Mutating a minibinder against the flagellar chaperone FliS

Our starting design is a 76-residue minibinder that lays two helices against a mostly helical face of FliS, a flagellar secretion chaperone from Spirochaetales. Every structure here is predicted, and every binding outcome is computed from those structures rather than measured.

FliS sequence: MNKTDRLKSYKETQIKTANQGKLIVMLYDGAIKYLNLALDSMNASDRHYDAISNNIIKVQDIVTELMISLDYERGGEISKNLFSLYVFMNRQLLEANIQKKINPINEVKTLLLELRSAWVEVSERRDMESRTGQRGGVNIAG

Starting binder: DDDDDDDDEESEEEKEKYLKEKRELLKQYKKINKEIVEEAKKTGGDEDDEILQELWEKEYEVEEKIVKVYDKLEDQ

The predicted pose of the binder on its target:
């Protein structure tokens, strides 16, 4: 089992975790919801700082849970890249909370939306494979 | 000179070592992150807060260690 087999096995592992992908999309949707609530509070005339901080903290909690879940996606370049992005998000969210800045919140929202789109694509590819001919490629008696 | 068994056992043991280290570092990261949020909440986001700056430095150090662990796991 060498370089080509490792790469193919790695891709199959990503596909097989599409069930985890649905969970991840739900977490992203929750995080985006709280980001929008924080943005709404910042745009409100009273700019209630407790509400802003509370919603940002909820996003950070979700991002931290995403970091923890990387444990059983195991090591590799993808996990390292995702970890770095999640660390960046938490730093931006902390900066937004400390300095009451909108730009870091929007930056995190953009990243979450882009990542969410990628996870949805993986989930939709799995649905298409399951429907169209995964048995032909897998050779499972069916 | 021996079998793949010897190599497999050493590789598996080293991988387990790094996975354990990753888990410990993520515990530290989670704790530091909570402390940062709590401190920022207490100070109203005072950027000059000394405790907050110390916590950020600690978080950065742990993040670097986690990246190193990912590098080791990638080599496995």
């Amino acid at each position: 089992m060498n370089k080509t087999d490792r790469l193919k096995s790695y891709k199959e592992t990503q596909i097989k975790t599409a069930n985890q992908g649905k969970l991840i999309v739900m977490l992203y949707d929750g995080a985006i919801k709280y980001l929008n609530l924080a943005l709404d509070s910042m745009n409100a005339s009273d700019r209630h700082y407790d509400a802003i901080s509370n919603n940002i903290i909820k996003v950070q909690d979700i991002v931290t849970e995403l970091m923890i879940s990387l444990d059983y996606e195991r090591g590799g370049e993808i996990s390292k890249n995702l970890f770095s992005l999640y660390v960046f998000m938490n730093r931006q969210l902390l900066e937004a909370n400390i300095q009451k800045k909108i730009n870091p919140i929007n930056e995190v929202k953009t990243l979450l939306l882009e990542l969410r789109s990628a996870w949805v694509e993986v989930s939709e590819r799995r649905d298409m494979e399951s429907r169209t001919g995964q048995r032909g490629g897998v050779n499972i008696a069916g | 000179d021996d079998d793949d068994d010897d190599d497999d056992e050493e590789s598996e043991e080293e991988k387990e070592k790094y996975l354990k280290e990753k888990r410990e570092l993520l515990k530290q990261y989670k704790k530091i992150n909570k402390e940062i949020v709590e401190e920022a909440k207490k100070t109203g986001g005072d950027e000059d807060d000394e405790i907050l700056q110390e916590l950020w430095e600690k978080e950065y150090e742990v993040e670097e260690k986690i990246v190193k662990v990912y590098d080791k796991l990638e080599d496995q």

On binder helix 1, Lys22 and Arg23 pair with FliS Asp71, while Ile36 and Ala40 meet FliS Leu94 and Ile98. Helix 2 covers FliS Phe83, Val87 and Leu94 and forms salt bridges to its Lys80 and Arg91. This design is the current lead, and all mutations are in the binder.

Q: Ile66 rests on FliS Phe83, and Tyr70 on FliS Ser79, Lys80 and Phe83. What is the binding consequence of Ile66Met/Tyr70Phe?

A: Reduced binding is predicted. The variant has no reliable pose, so we cannot tell whether the more flexible methionine, the missing hydroxyl or their combination is responsible.

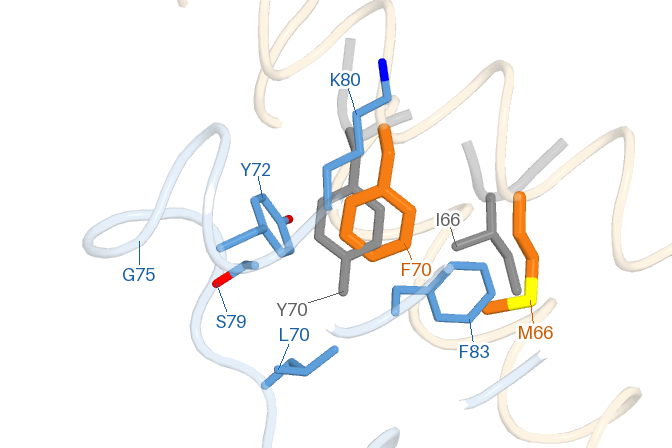
Ile66Met/Tyr70Phe near FliS Ser79, Lys80 and Phe83, with old side chains gray, new ones orange and target residues blue. Here and below, any dashes link polar atoms that lie close in one sampled model; the text follows the consensus of the predictions, so the two can differ.

Q: Lys41 grazes FliS Ile57, while Glu63 lies against FliS Val87 and pairs with its Arg91. If we swap in Lys41Ile/Glu63Trp, does the binder hold on any differently?

A: Yes, it is predicted to lose hold, and its placement becomes uncertain. Losing the salt bridge is a plausible cause, though the two mutations are not separated.

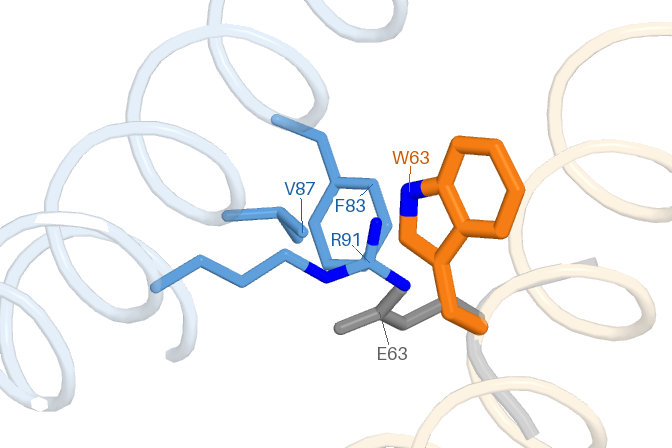
Glu63Trp laid onto the earlier pose, beside FliS Phe83, Val87 and Arg91.

Q: Tyr29 touches FliS Met67 and Val87 and hydrogen-bonds to its Asn90. Does Tyr29Arg enhance binding?

A: No, it reduces predicted binding. No dependable pose emerges, so we can only infer that the starting arrangement relies on the tyrosine's contacts.

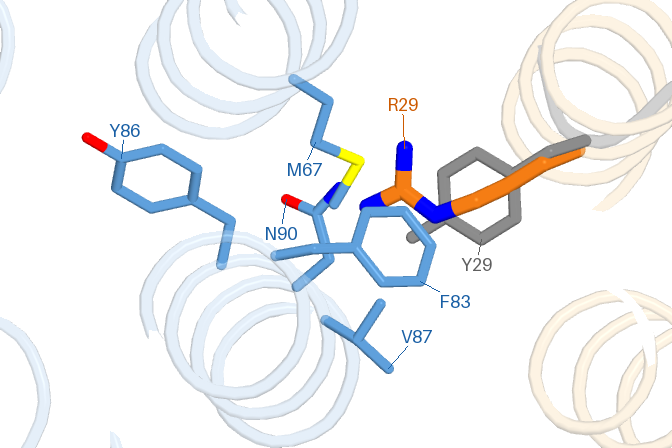
Tyr29Arg laid onto the earlier pose, near FliS Met67, Val87 and Asn90.

Q: Binder Asp71 forms a salt bridge with FliS Lys80. Is Asp71Ser worse at binding than the current lead?

A: Yes, it is predicted to be worse, and we stay with the starting design. The variant cannot be placed with confidence, but a short, neutral serine presumably forfeits the attraction to the lysine.

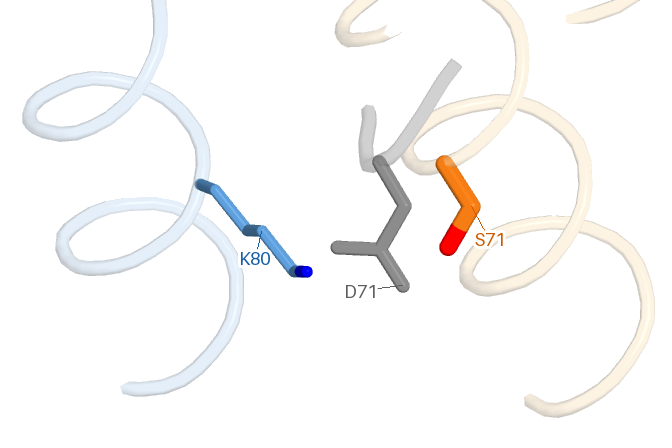
Asp71Ser opposite FliS Lys80.

Q: Tyr60 only brushes FliS Arg91, and Val67 hardly reaches FliS Lys80. How would you summarise the effect of Tyr60Asn/Val67Leu?

A: Enhanced binding is predicted, and this becomes the current lead. Asn60 hydrogen-bonds to FliS Arg91, and the longer Leu67 settles against FliS Lys80 and Phe83. Both turn marginal contacts into definite ones, so either could contribute.

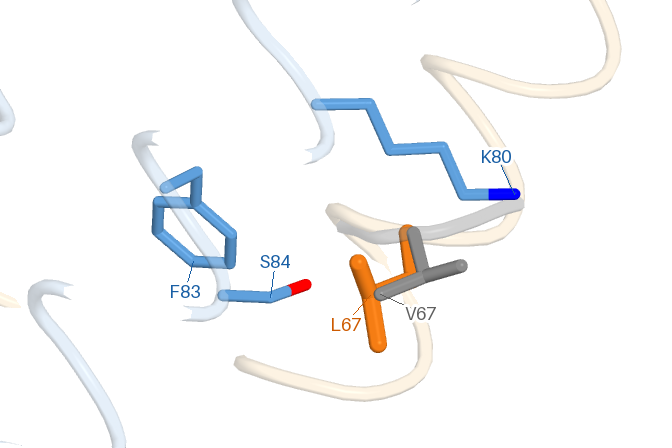
Val67Leu beside FliS Lys80, Phe83 and Ser84.

Q: Glu59 makes no lasting contact with FliS. If we swap in Glu59Tyr, does the binder's hold change?

A: Yes, it is predicted to hold on far better, and we carry the mutation forward. Tyr59 lies against FliS Leu94, and the pose shifts. Binder Lys15, Leu26 and Asn33 gain contacts with FliS Glu73, Thr64 and Leu94 respectively, while polar links to FliS Asn90, Glu65 and Gln99 disappear. A ring probably covers the hydrophobic leucine better than a carboxylate can, though the shift may also matter.

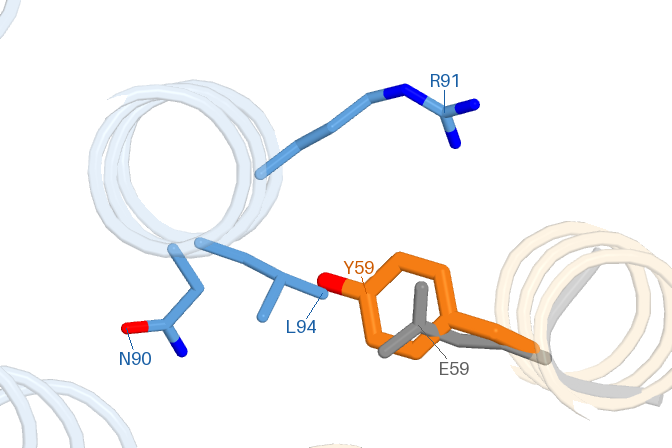
Glu59Tyr near FliS Asn90, Arg91 and Leu94, with the old binder laid onto the new pose.

Q: Asp3 sits in a loop with no regular target partner, and Ile66 touches FliS Phe83. Does Asp3Ser/Ile66Leu enhance binding?

A: No, predicted binding is essentially unaltered, so neither mutation is kept. Ser3 stays uninvolved and Leu66 meets the same ring, suggesting that either aliphatic side chain serves.

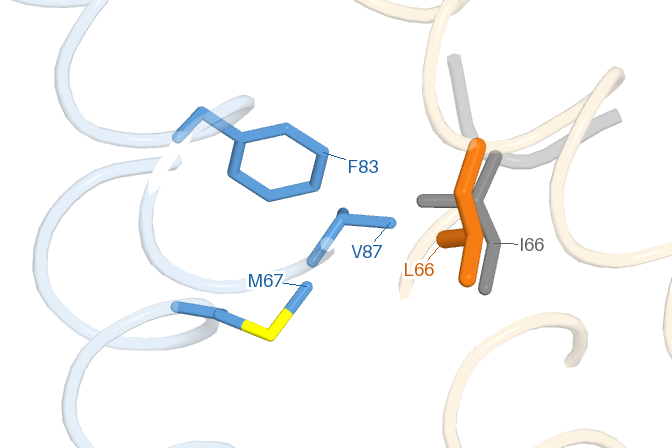
Ile66Leu among FliS Met67, Phe83 and Val87.

Q: Lys15 makes a salt bridge to FliS Glu73. Is Lys15Asn worse at binding than the current lead?

A: No, it is computed to be about equivalent, and the lead stands. Asn15 merely skims FliS Tyr72 and Glu73. The bridge may be worth little, or new hydrogen bonds to the target's backbone elsewhere may compensate.

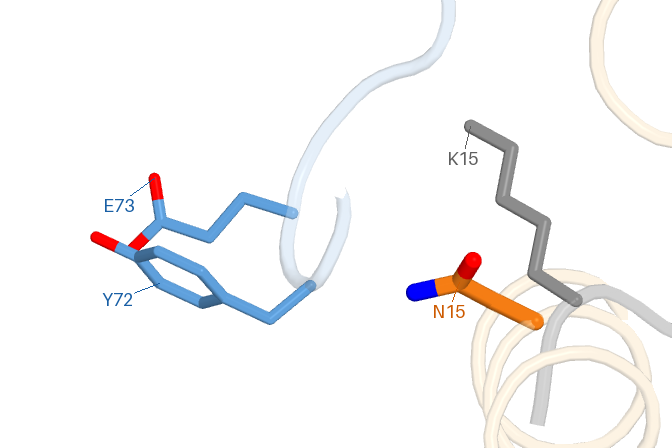
Lys15Asn beside FliS Tyr72 and Glu73.

Q: Val37 touches FliS Asn97, while Asp75 has no stable target contact. What does Val37His/Asp75Trp do to binding?

A: Predicted binding stays about level, and we leave the variant behind. His37 meets FliS Ile56, Ile57 and Leu94 and hydrogen-bonds to its Gln60 and Asn97, while Trp75 finds no partner. Binder Leu26 and Asn33 lose packing, however, which may cancel the gain.

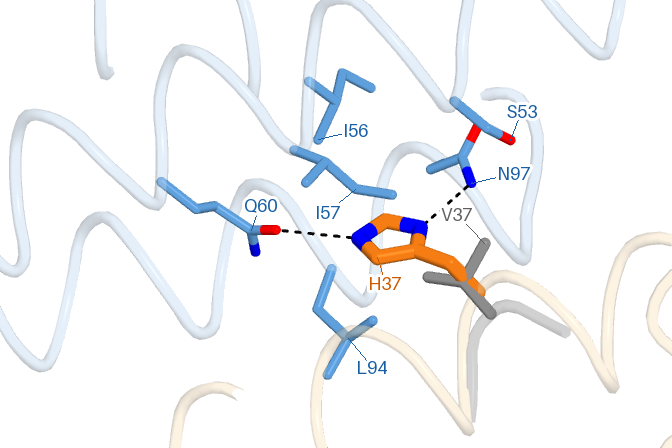
Val37His among FliS Ile56, Ile57, Gln60, Leu94 and Asn97.

Q: Glu63 still touches FliS Val87 and pairs with its Arg91, and Glu74 leans on FliS Lys80. With Glu63Ser/Glu74Asp, does the binder hold on differently?

A: Yes, its predicted hold is far weaker. Ser63 keeps the valine contact but loses the salt bridge, and Asp74 only grazes FliS Gly76 and Glu77. Both shorter side chains give up a positively charged partner, so either could be responsible.

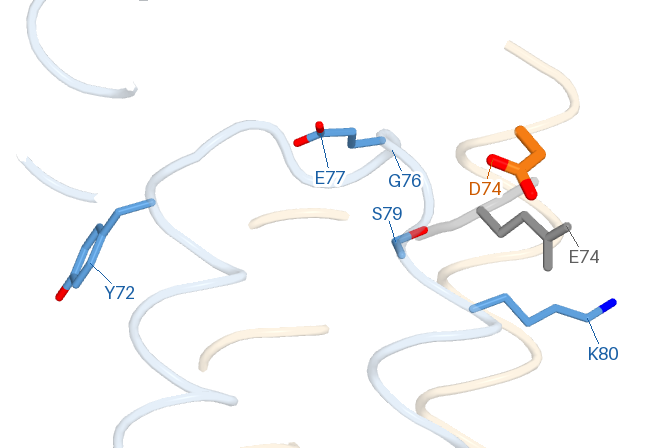
Glu74Asp near FliS Gly76, Glu77 and Lys80.

Q: Leu73 sits against FliS Tyr72. Does Leu73Met enhance binding?

A: No, modelled binding hardly changes, and leucine stays. Met73 has no persistent target contact, which suggests that this bit of packing is dispensable.

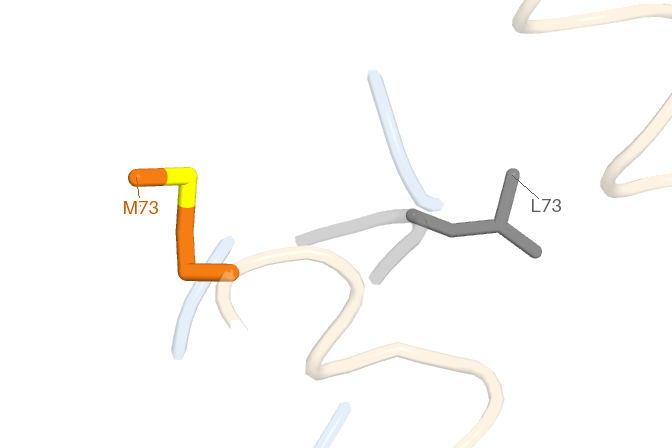
Leu73Met with the old binder laid onto the new pose and no FliS residue close enough to draw.

Q: Trp56 spans FliS Leu94, Glu95 and Ile98. Does Trp56Tyr bind worse than the current lead?

A: Yes, it is predicted to be far worse. Of those partners, Tyr56 retains only Leu94. Being aromatic is apparently not enough, and the patch seems to need the breadth of tryptophan's fused rings.

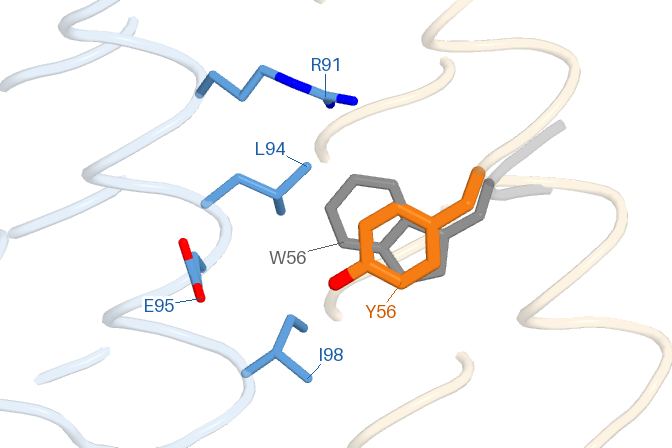
Trp56Tyr facing FliS Arg91, Leu94, Glu95 and Ile98.

Q: Asn33 hydrogen-bonds to FliS Gln60 and touches its Leu94, while Leu73 meets FliS Tyr72. What is the consequence of Asn33Thr/Leu73Tyr?

A: Roughly unaltered binding is predicted, so the lead remains. Thr33 scarcely reaches either partner, and Tyr73 makes a backbone hydrogen bond with FliS Tyr72. New bonds from binder Lys22 to the target's backbone may offset the losses.

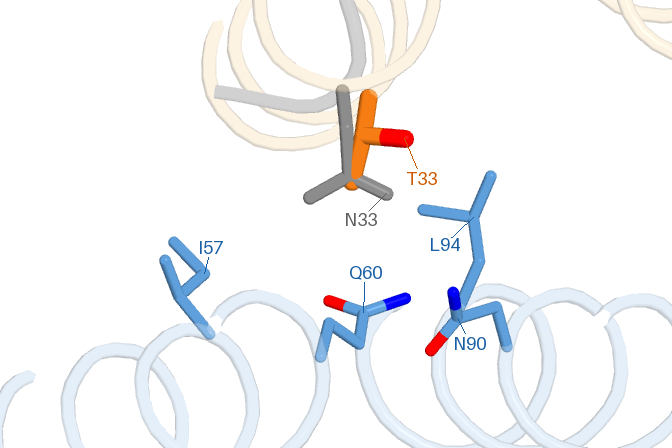
Asn33Thr near FliS Gln60 and Leu94.

Q: Glu63 engages FliS Val87 and Arg91, and Leu73 adjoins FliS Tyr72. If we swap in Glu63Gly/Leu73Phe, is the hold any different?

A: Yes, the binder is predicted to lose much of its hold. Gly63 keeps just a trace of the valine contact, and Phe73 has no steady partner. Since other replacements at 73 are tolerated, suspicion falls on glycine, which removes the salt bridge and tends to destabilise helices.

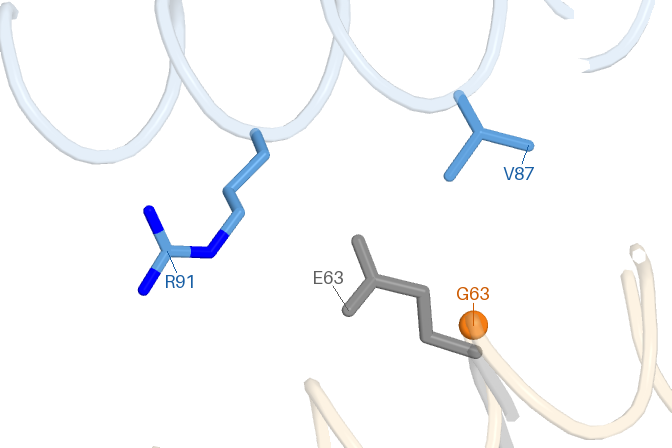
Glu63Gly opposite FliS Val87 and Arg91.

Q: Tyr59 covers FliS Leu94, and Tyr70 nestles among FliS Leu70, Tyr72, Ser79, Lys80 and Phe83. Does Tyr59Phe/Tyr70Arg enhance binding?

A: No, computed binding is much the same, and both tyrosines stay. Phe59 still covers the leucine, suggesting that the ring matters more than the hydroxyl. Arg70 keeps contact with FliS Lys80 and Phe83 and hydrogen-bonds to its Ser84, perhaps making up for lost packing.

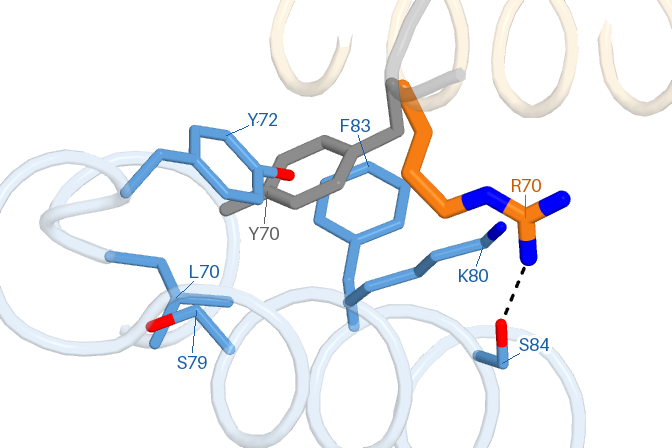
Tyr70Arg beside FliS Lys80, Phe83 and Ser84.

Q: Tyr29 now rests on FliS Asn90, and Ile36 on FliS Leu94 and Ile98. Is Tyr29Arg/Ile36Met worse at binding than the current lead?

A: No, it is predicted to be better, and it takes over as the current lead. Both new residues keep the same partners, so their contacts do not explain the gain. Elsewhere, binder Lys22 gains a bond to the backbone of FliS Met67, and binder Leu52 meets FliS Ile98. Tyr29Arg alone hurts the starting design, so the shifted pose or the accompanying methionine may make the difference.

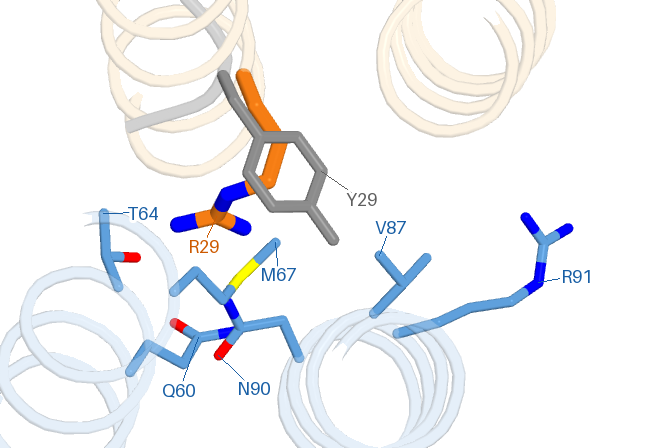
Tyr29Arg near FliS Met67, Val87 and Asn90.

Q: Lys22 has that backbone bond and touches FliS Phe83, while Glu74 forms a salt bridge with FliS Lys80. How would you summarise Lys22Leu/Glu74Pro?

A: Predicted binding is about unchanged, and the variant is set aside. Leu22 keeps the phenylalanine contact, and Pro74 just brushes FliS Tyr72. Neither polar link seems essential, and proline may be tolerated because it lies near the end of the helix.

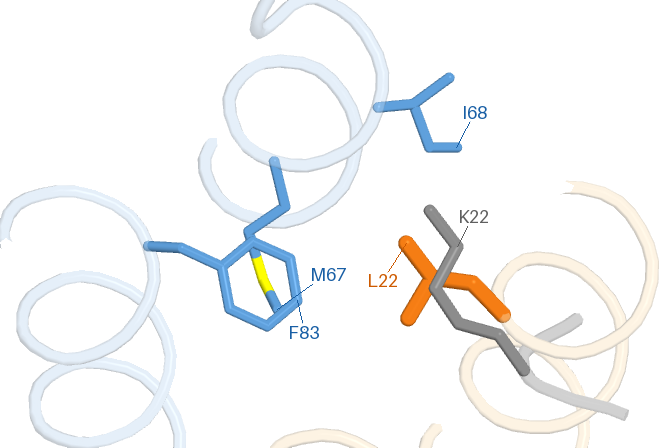
Lys22Leu beside FliS Met67, Ile68 and Phe83.

Q: Tyr70 contacts FliS Tyr72, Ser79, Lys80 and Phe83 and hydrogen-bonds to that serine's backbone. If we swap in Tyr70Phe, does the binder hold on any differently?

A: Not really; the predicted hold is about as before, and tyrosine stays. Phe70 loses the hydrogen bond and the contact with FliS Tyr72 but keeps the rest, so the hydroxyl appears optional in this design.

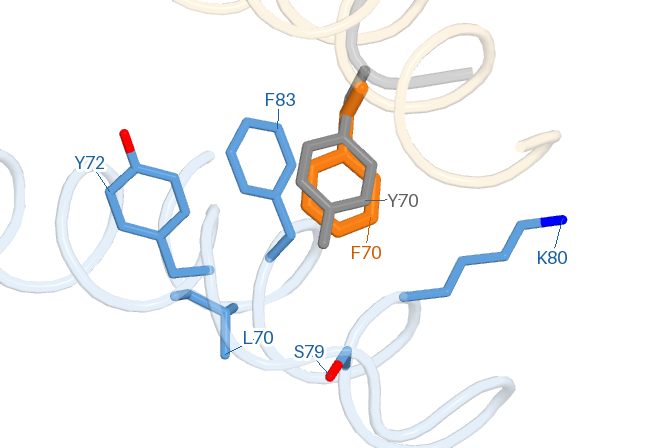
Tyr70Phe among FliS Tyr72, Ser79, Lys80 and Phe83.

The best design overall carries Tyr29Arg/Ile36Met/Glu59Tyr/Tyr60Asn/Val67Leu. Its interface is modelled with confidence, and it is predicted to bind far better than the start.

Final binder: DDDDDDDDEESEEEKEKYLKEKRELLKQRKKINKEMVEEAKKTGGDEDDEILQELWEKYNEVEEKILKVYDKLEDQ

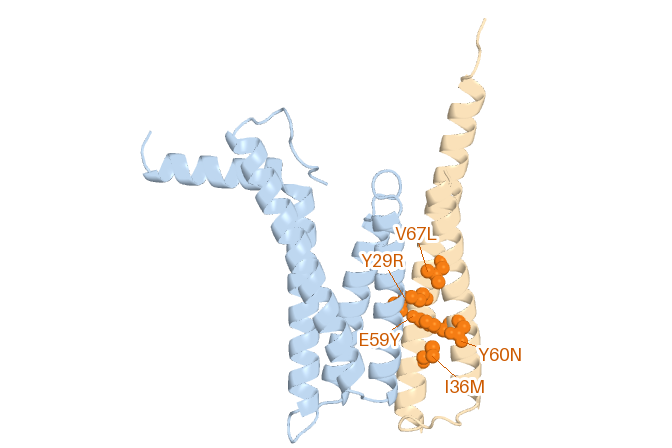
The final complex, with FliS pale blue, the binder pale orange and side chains that differ from the start as orange spheres.

What, then, does FliS want from a binder? The predictions favor broad hydrophobic cover over its Leu94 and Ile98, with tryptophan at binder position 56 and an aromatic ring at 59, joined by Met36 and Leu52. Around FliS Phe83 and Val87, they favor aliphatic side chains at binder 66 and 67 and a large residue at 70. They also favor acids facing the target's positive charges: Glu63 opposite FliS Arg91, with binder Asn60 bonding alongside, and, at least in the starting design, binder Asp71 opposite FliS Lys80.

Binder positions 15, 22, 33, 37 and 73 appear more forgiving, while arginine at 29 depends on its context. The predictions argue against shrinking Trp56 or giving up Glu63: every variant that replaces this glutamate fares worse, although each also carries a second mutation.